Researcher: The surface this binder covers is a patch of loops and strands on the recombination enhancement, RecA-dependent nuclease.

The target sequence is MRRPTHNEYGIQLDRNGYAPSIMPIDGFKCYKCQQWKPTERHEIFFGSGSKYNGRRDKSKQYGLWVPLCADCHRNAPDAVHNCAATRLWLEQDGQRHAMAYYHWTVADFRSRFYKNYLDITED

The starting minibinder is QPELDPGDPELRADVRRILRIFRRARGASLEVRERGARRLREIFEKHGLVLDVTVTPNSIGVTRDSDAADPELQAAKQAVILELLEAFEQ

A model of the two together, with the target as the first chain:
Amino acid sequence: MRRPTHNEYGIQLDRNGYAPSIMPIDGFKCYKCQQWKPTERHEIFFGSGSKYNGRRDKSKQYGLWVPLCADCHRNAPDAVHNCAATRLWLEQDGQRHAMAYYHWTVADFRSRFYKNYLDITED
Amino acid sequence: QPELDPGDPELRADVRRILRIFRRARGASLEVRERGARRLREIFEKHGLVLDVTVTPNSIGVTRDSDAADPELQAAKQAVILELLEAFEQ
């Protein structure tokens, strides 16, 4: 199947499948440490195994990505890839922004990302 | 493409302009953020930097362009810009 060129809201995707980020990115700053550092794009919702198939691509397609420096992304003990608490913090932040931006309920979010990261079940 | 000289007065003035653009874009209207993004792209092109500039809902973001030629030179240029940005930030 060919890669989509637009998301379900008609927003154009770049060559790598990314919509523009909906997160409150600020200049060159790393999203976590807020320092001026070289960054790479980090998909907020990623996964392993078949139950999360395609959700990294959805994270890209809905603009649910942030710039992270190497330390905050992979290298430090509290990096997103090394620390469950850091990963959860970013997943919760991403869910809040996605629901506000797209006017999604928890059910709408769960249908796309297969999990609810917030302590809310009420609309 | 030559490396960037962190002592170059024109580069230093342009990096101060980059900071003002980011500051002004925070919480600004779409028109102000789009104008800021265009000005950023002009500055980056002037200095041979290939970067992705994104207008976000409440600011402007800048990230590495994964398609850029000569990634080692681009990383070196970015390092100079980031050093100056940090030095000029209060």

How do they meet?

Modeller: I60 and V62, on the binder's second strand, make backbone hydrogen bonds to target G27. Binder F22, L82 and L85 pack around target F28 and W36. All structures and binding effects here are computed rather than measured, and may be mistaken.

Researcher: Binder loop residue N58 touches target P24, V62 touches F28, and E86 in the third helix touches W36. Is predicted binding better or worse after N58R/V62I/E86A?

Modeller: Better, and this design becomes the current lead. R58 and A86 keep those partners, while I62 keeps the backbone bond and also packs against G27. Its extra carbon may improve the fit, but the three mutations share the credit.

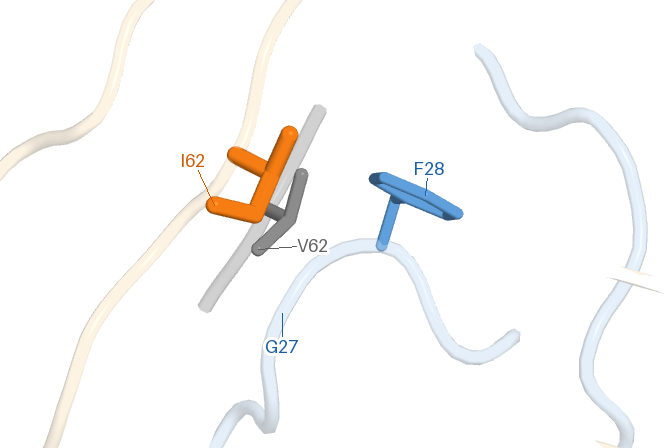
Binder mutation V62I beside target G27 and F28, with the old side chain gray, the new one orange and target residues blue. Only one of the repeated predictions is pictured each time, with dashes for its possible hydrogen bonds; the description keeps to bonds found in a majority of the models.

Researcher: Binder loop residue R26 forms a salt bridge with target D26, and I60 bonds to G27. Where does R26Y/I60V rank in predicted binding?

Modeller: Far below the current lead. V60 keeps the backbone bond, but Y26 merely rests against target D26. Losing the charge pair is a plausible cause.

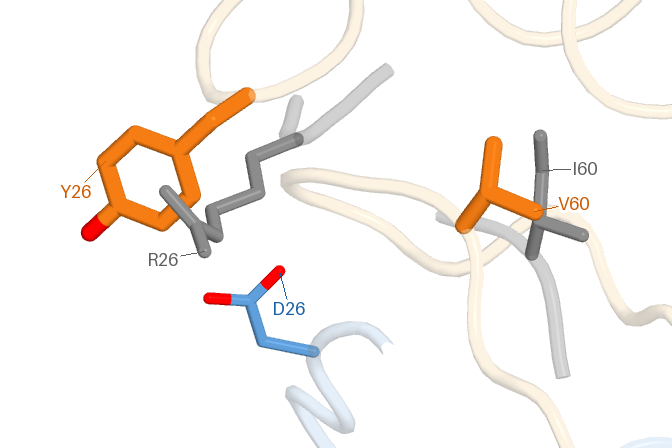
R26Y and I60V, with target D26.

Researcher: T56 in the binder's first strand grazes target P20, S21 and I25, while I62 packs against G27 and F28. What happens with T56L/I62Q?

Modeller: Binding probably deteriorates sharply, and no reliable bound arrangement emerges. A polar amide may suit the spot beside F28 poorly, though T56L could also be responsible.

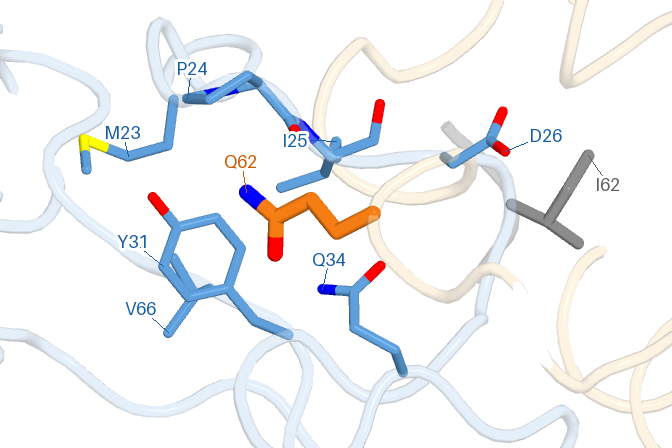
I62Q laid onto the earlier design's pose, near target P24, I25 and D26.

Researcher: F22 in the binder's first helix touches target G27 and W36. In the third helix, L82 touches F28, W36, K37 and P38, and E89 pairs with K29 and hydrogen-bonds to W36. Would F22L/L82V/E89D be a step backward?

Modeller: Yes, predicted binding worsens. L22 and V82 keep their partners, and D89 keeps W36 but loses K29. All three side chains are smaller, so the fit may be looser.

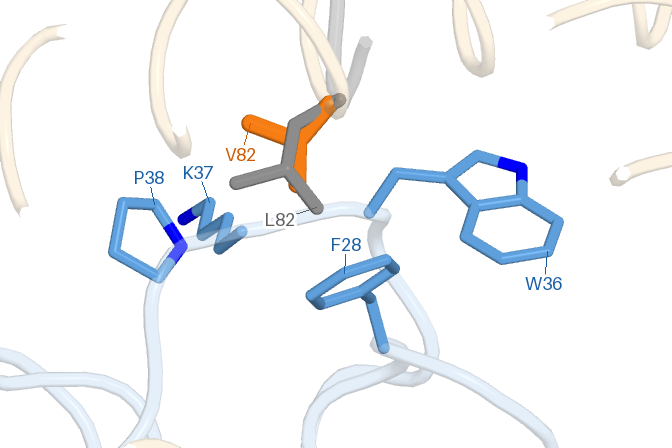
L82V with target F28, W36, K37 and P38.

Researcher: Binder I62 and L82 both lie against target F28. What if we go with I62V/L82I?

Modeller: Binding is expected to weaken. V62 keeps its backbone bond but stops packing against G27, and I82 touches the same residues as leucine. Branching close to the backbone may fit helical position 82 less well.

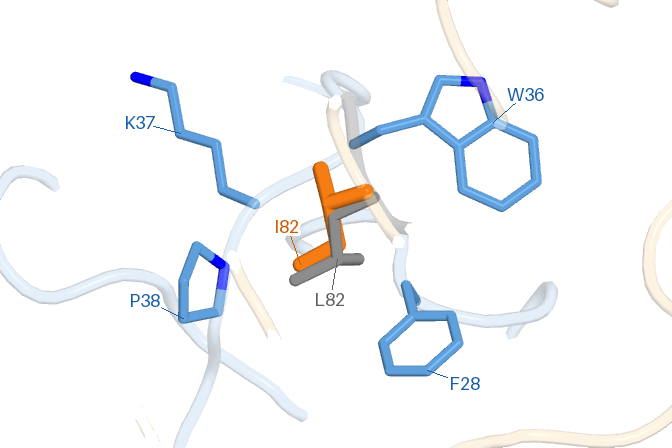
L82I with target F28, W36, K37 and P38.

Researcher: Binder loop residue S66 only brushes target R15, F22 covers G27 and W36, and L82 lies between F28 and P38. What affinity change is expected for F22N/S66P/L82V?

Modeller: A decrease. N22 trades its packing for a hydrogen bond to target D26, P66 brushes N16, and V82 keeps its partners. The new bond may not repay the lost nonpolar contact, though all three mutations are suspects.

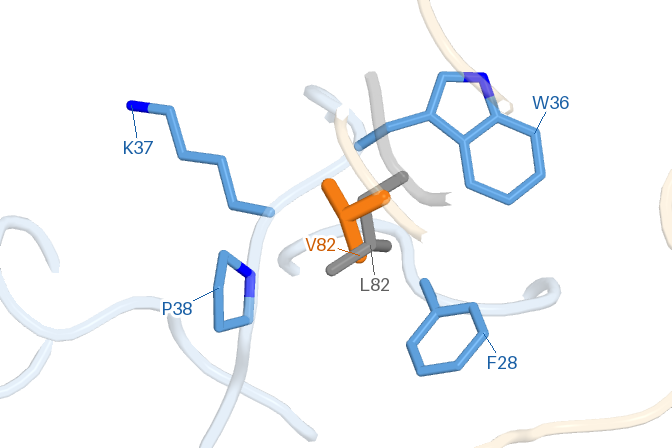
L82V against target F28, W36, K37 and P38.

Researcher: With binder I62 on target G27 and F28, and S66 at the fringe near R15, would I62V/S66P bind better or worse?

Modeller: Worse, according to the prediction. V62 again gives up packing against G27, and P66 hardly reaches N16. Proline may constrain the loop unfavorably, but its effect can't be separated from the valine's.

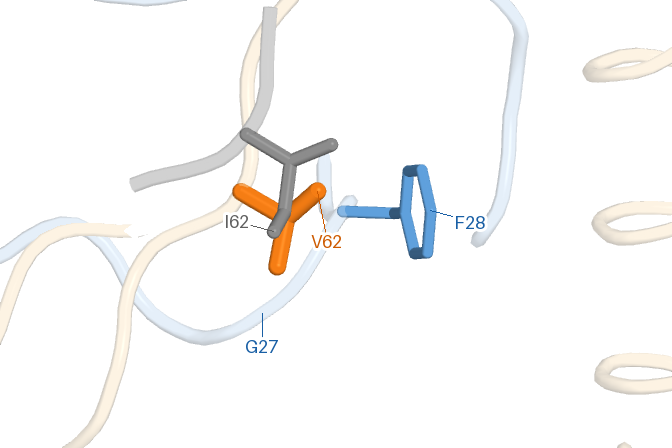
I62V with target G27 and F28.

Researcher: Binder P57, in the loop between the strands, touches target I22 and Y101, and I62 bonds to G27. How should P57Q/I62F rank?

Modeller: Far below the current lead in predicted binding. Q57 keeps only Y101. F62 touches F28 but loses the backbone bond, suggesting that the ring is too bulky to let the two backbones meet there.

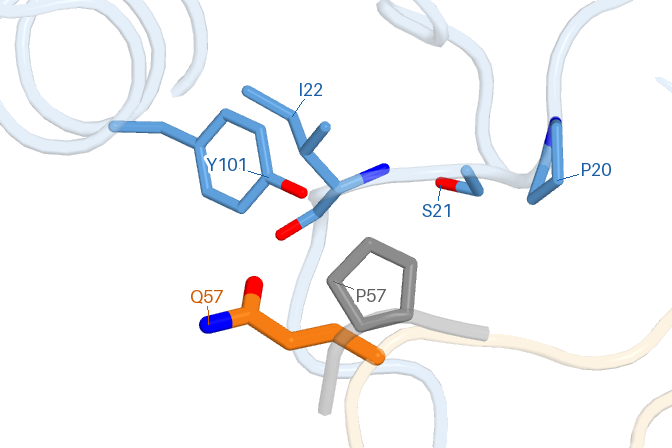
P57Q with target P20, S21, I22 and Y101.

Researcher: S59 in the binder's second strand skims target I25 and D26, F22 touches G27 and W36, and P57 touches I22 and Y101. What happens with F22Y/P57A/S59N?

Modeller: Binding probably falls a long way. Y22 keeps its packing, and both it and N59 hydrogen-bond to target D26, but A57 has no lasting contact. Losing proline's packing and rigidity, or burying polar groups, may outweigh the new bonds.

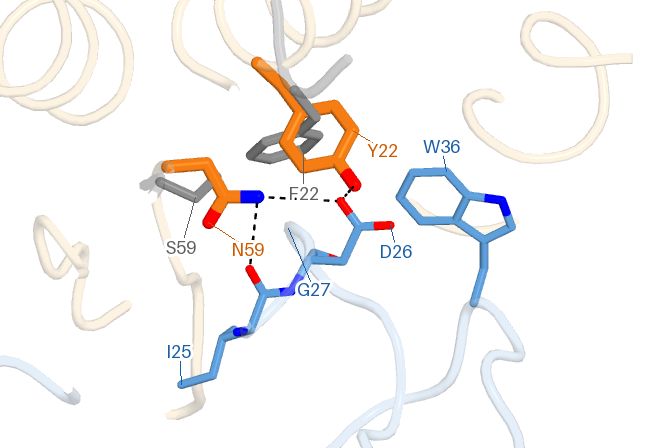
F22Y and S59N with target I25, D26, G27 and W36.

Researcher: Binder F22 and E89 both touch target W36, and E89 also pairs with K29. Would F22I/E89S set us back?

Modeller: No, the prediction is more like standing still, so the current lead stays. I22 packs against G27, F28 and W36, while S89 lets go of the target. Apparently position 22 needn't be aromatic, and E89's contacts are dispensable, unless the two effects cancel.

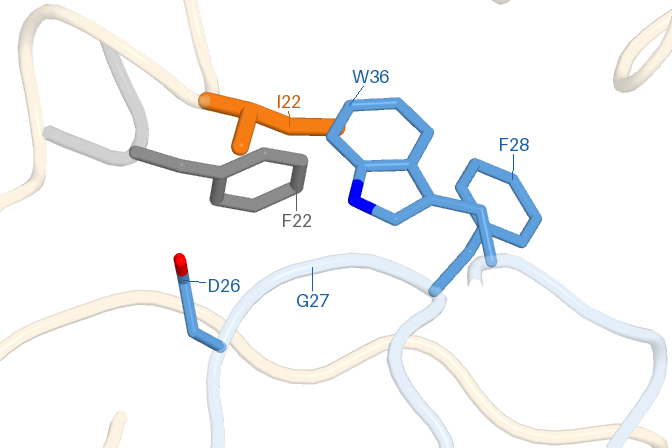
F22I with target D26, G27, F28 and W36.

Researcher: Binder L82 nestles among target F28, W36, K37 and P38, with E89 farther along by K29 and W36. What if we go with L82D/E89S?

Modeller: Predicted binding gets much weaker, with no dependable placement on the target. E89S was tolerated alongside F22I, so suspicion falls on D82, which would bury a charge against largely nonpolar surface.

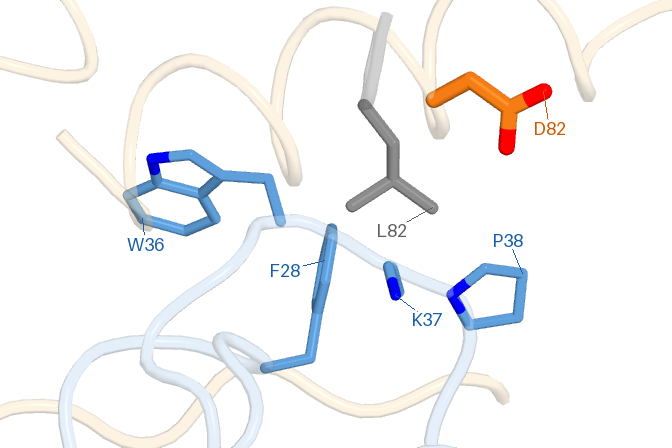
L82D laid onto the earlier design's pose, with target F28, W36, K37 and P38.

Researcher: In the binder's second strand, G61 makes only glancing contact with target I25 and G27, and I62 packs against G27 and F28. What is the expected affinity change for G61V/I62V?

Modeller: An increase, so this becomes the current lead. V61 packs against target I25 and D26, while V62 keeps its backbone bond and F28 contact. Both earlier designs with I62V lost ground, which points to V61. Valine suits strands and probably fills space that glycine left empty.

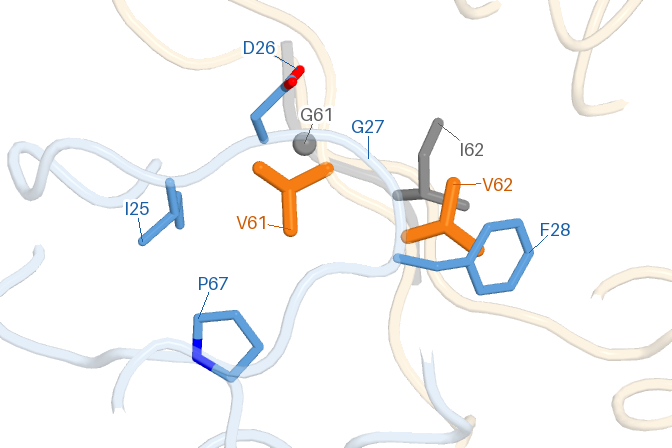
G61V and I62V with target I25, D26, G27, F28 and P67.

Researcher: Binder S66 now has no stable target contact, while L82 still touches F28, W36, K37 and P38. Is S66P/L82H predicted to bind better or worse?

Modeller: Much worse. P66 stays clear of the target, and H82 keeps all of leucine's partners and adds a hydrogen bond to the K37 backbone. Those contacts don't explain the drop, although S66P has accompanied a loss each time.

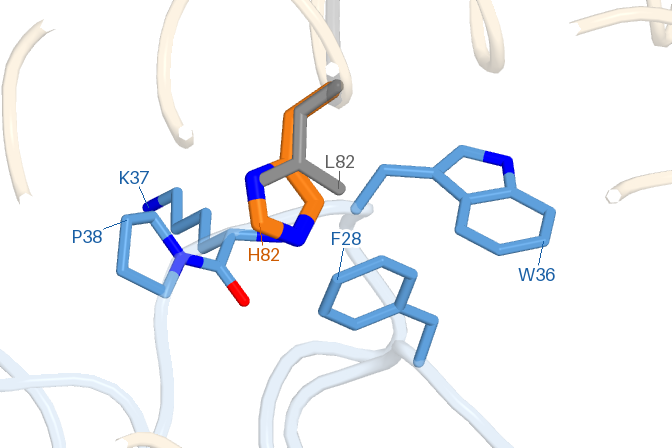
L82H with target F28, W36, K37 and P38.

Researcher: Binder R26 pairs with target D26, D52 in the first strand pairs with R41, and L85 in the third helix touches F28 and W36. Where does R26N/D52E/L85I rank?

Modeller: Below the current lead for predicted binding. N26 loses contact, and E52 loses R41 and sits near the like-charged target D14. I85 keeps its partners, so the broken salt bridges are the likelier cause.

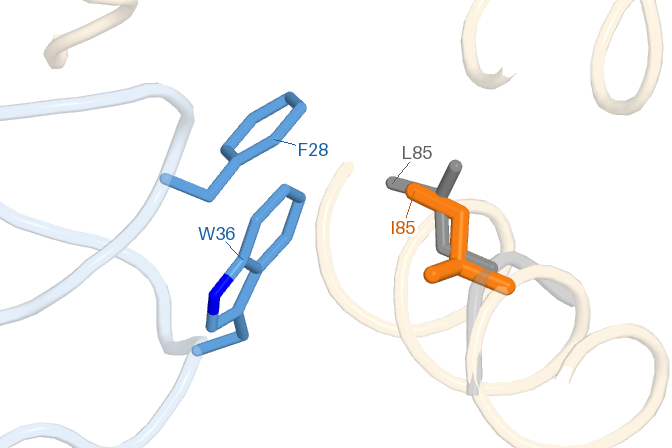
L85I with target F28 and W36.

Researcher: Binder loop residue L51 touches target F28, as does V62, which also bonds to G27. What happens with L51R/V62L?

Modeller: Binding probably suffers badly. R51 brings a charge up against F28, and L62 packs against G27 and F28 but loses the backbone bond. Phenylalanine lost it too, suggesting that position 62 needs the strand-friendly branching of valine or isoleucine.

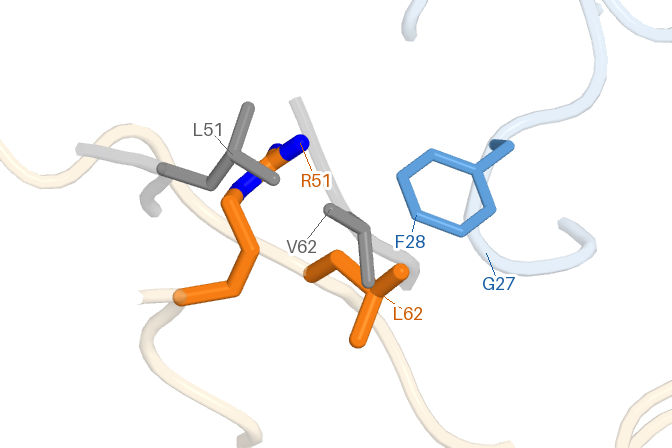
L51R and V62L with target G27 and F28.

Researcher: Binder L82 and L85 both touch target F28 and W36, and L82 also reaches K37 and P38. Would L82H/L85F be a step backward?

Modeller: No, a predicted step forward, making this the current lead. H82 keeps F28, K37 and P38 but leaves W36. F85 packs against F28 and W36, and binder L19 gains contact with W36. The larger ring may fit these aromatics better, though neither mutation is tested alone. H82 evidently can be accommodated, which casts more suspicion on S66P.

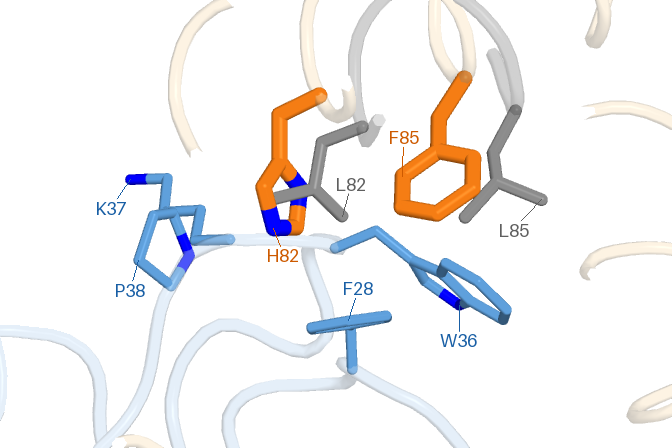
L82H and L85F with target F28, W36, K37 and P38.

Researcher: Binder F22 touches target G27, F28 and W36, and F44 in the second helix touches F28. What if we go with F22M/F44D?

Modeller: Binding is expected to weaken greatly, and the complex has no trustworthy structure. Since nonpolar I22 was tolerated, D44 is the stronger suspect. It puts a charge near F28 and may disrupt the binder's own core.

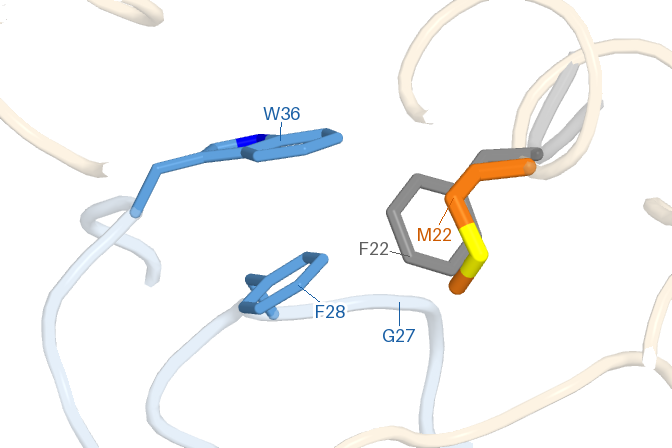
F22M with target G27, F28 and W36.

Researcher: Which design is best overall?

Modeller: The one carrying N58R/G61V/L82H/L85F/E86A, with position 62 back at its original valine. Its predicted binding is far better than the start's, and its interface is modelled with confidence.

Its sequence is QPELDPGDPELRADVRRILRIFRRARGASLEVRERGARRLREIFEKHGLVLDVTVTPRSIVVTRDSDAADPELQAAKQAVIHELFAAFEQ

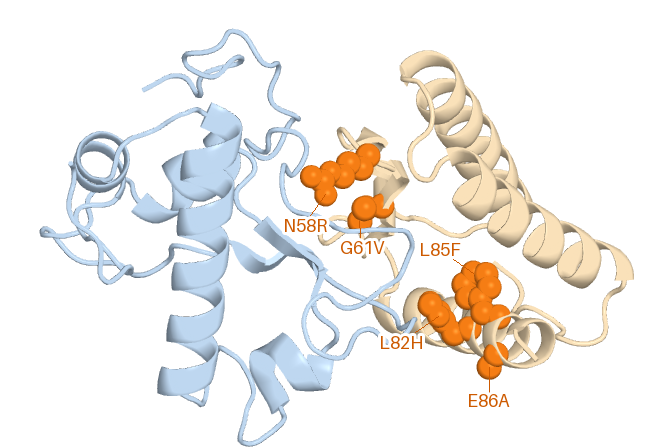
The whole final complex, target pale blue and binder pale orange, with side chains that differ from the start as orange spheres.

Researcher: So what does this target want from a binder?

Modeller: The predictions favor a strand that holds backbone hydrogen bonds to target G27 through binder positions 60 and 62, with valine or isoleucine at 62 and valine at 61 covering I25 and D26. Around target F28 and W36 they favor nonpolar side chains: phenylalanine or isoleucine at binder 22, F44, L51, and F85 combined with H82. Leucine also serves at 82. At the edges, they favor keeping binder P57 and the salt bridges from binder R26 to target D26 and binder D52 to target R41.

They disfavor charges beside F28, leucine, phenylalanine or glutamine at 62, valine or isoleucine at 82, proline at 66, and trading packing for extra hydrogen bonds. Every design changes several residues, so each single-position preference remains an inference.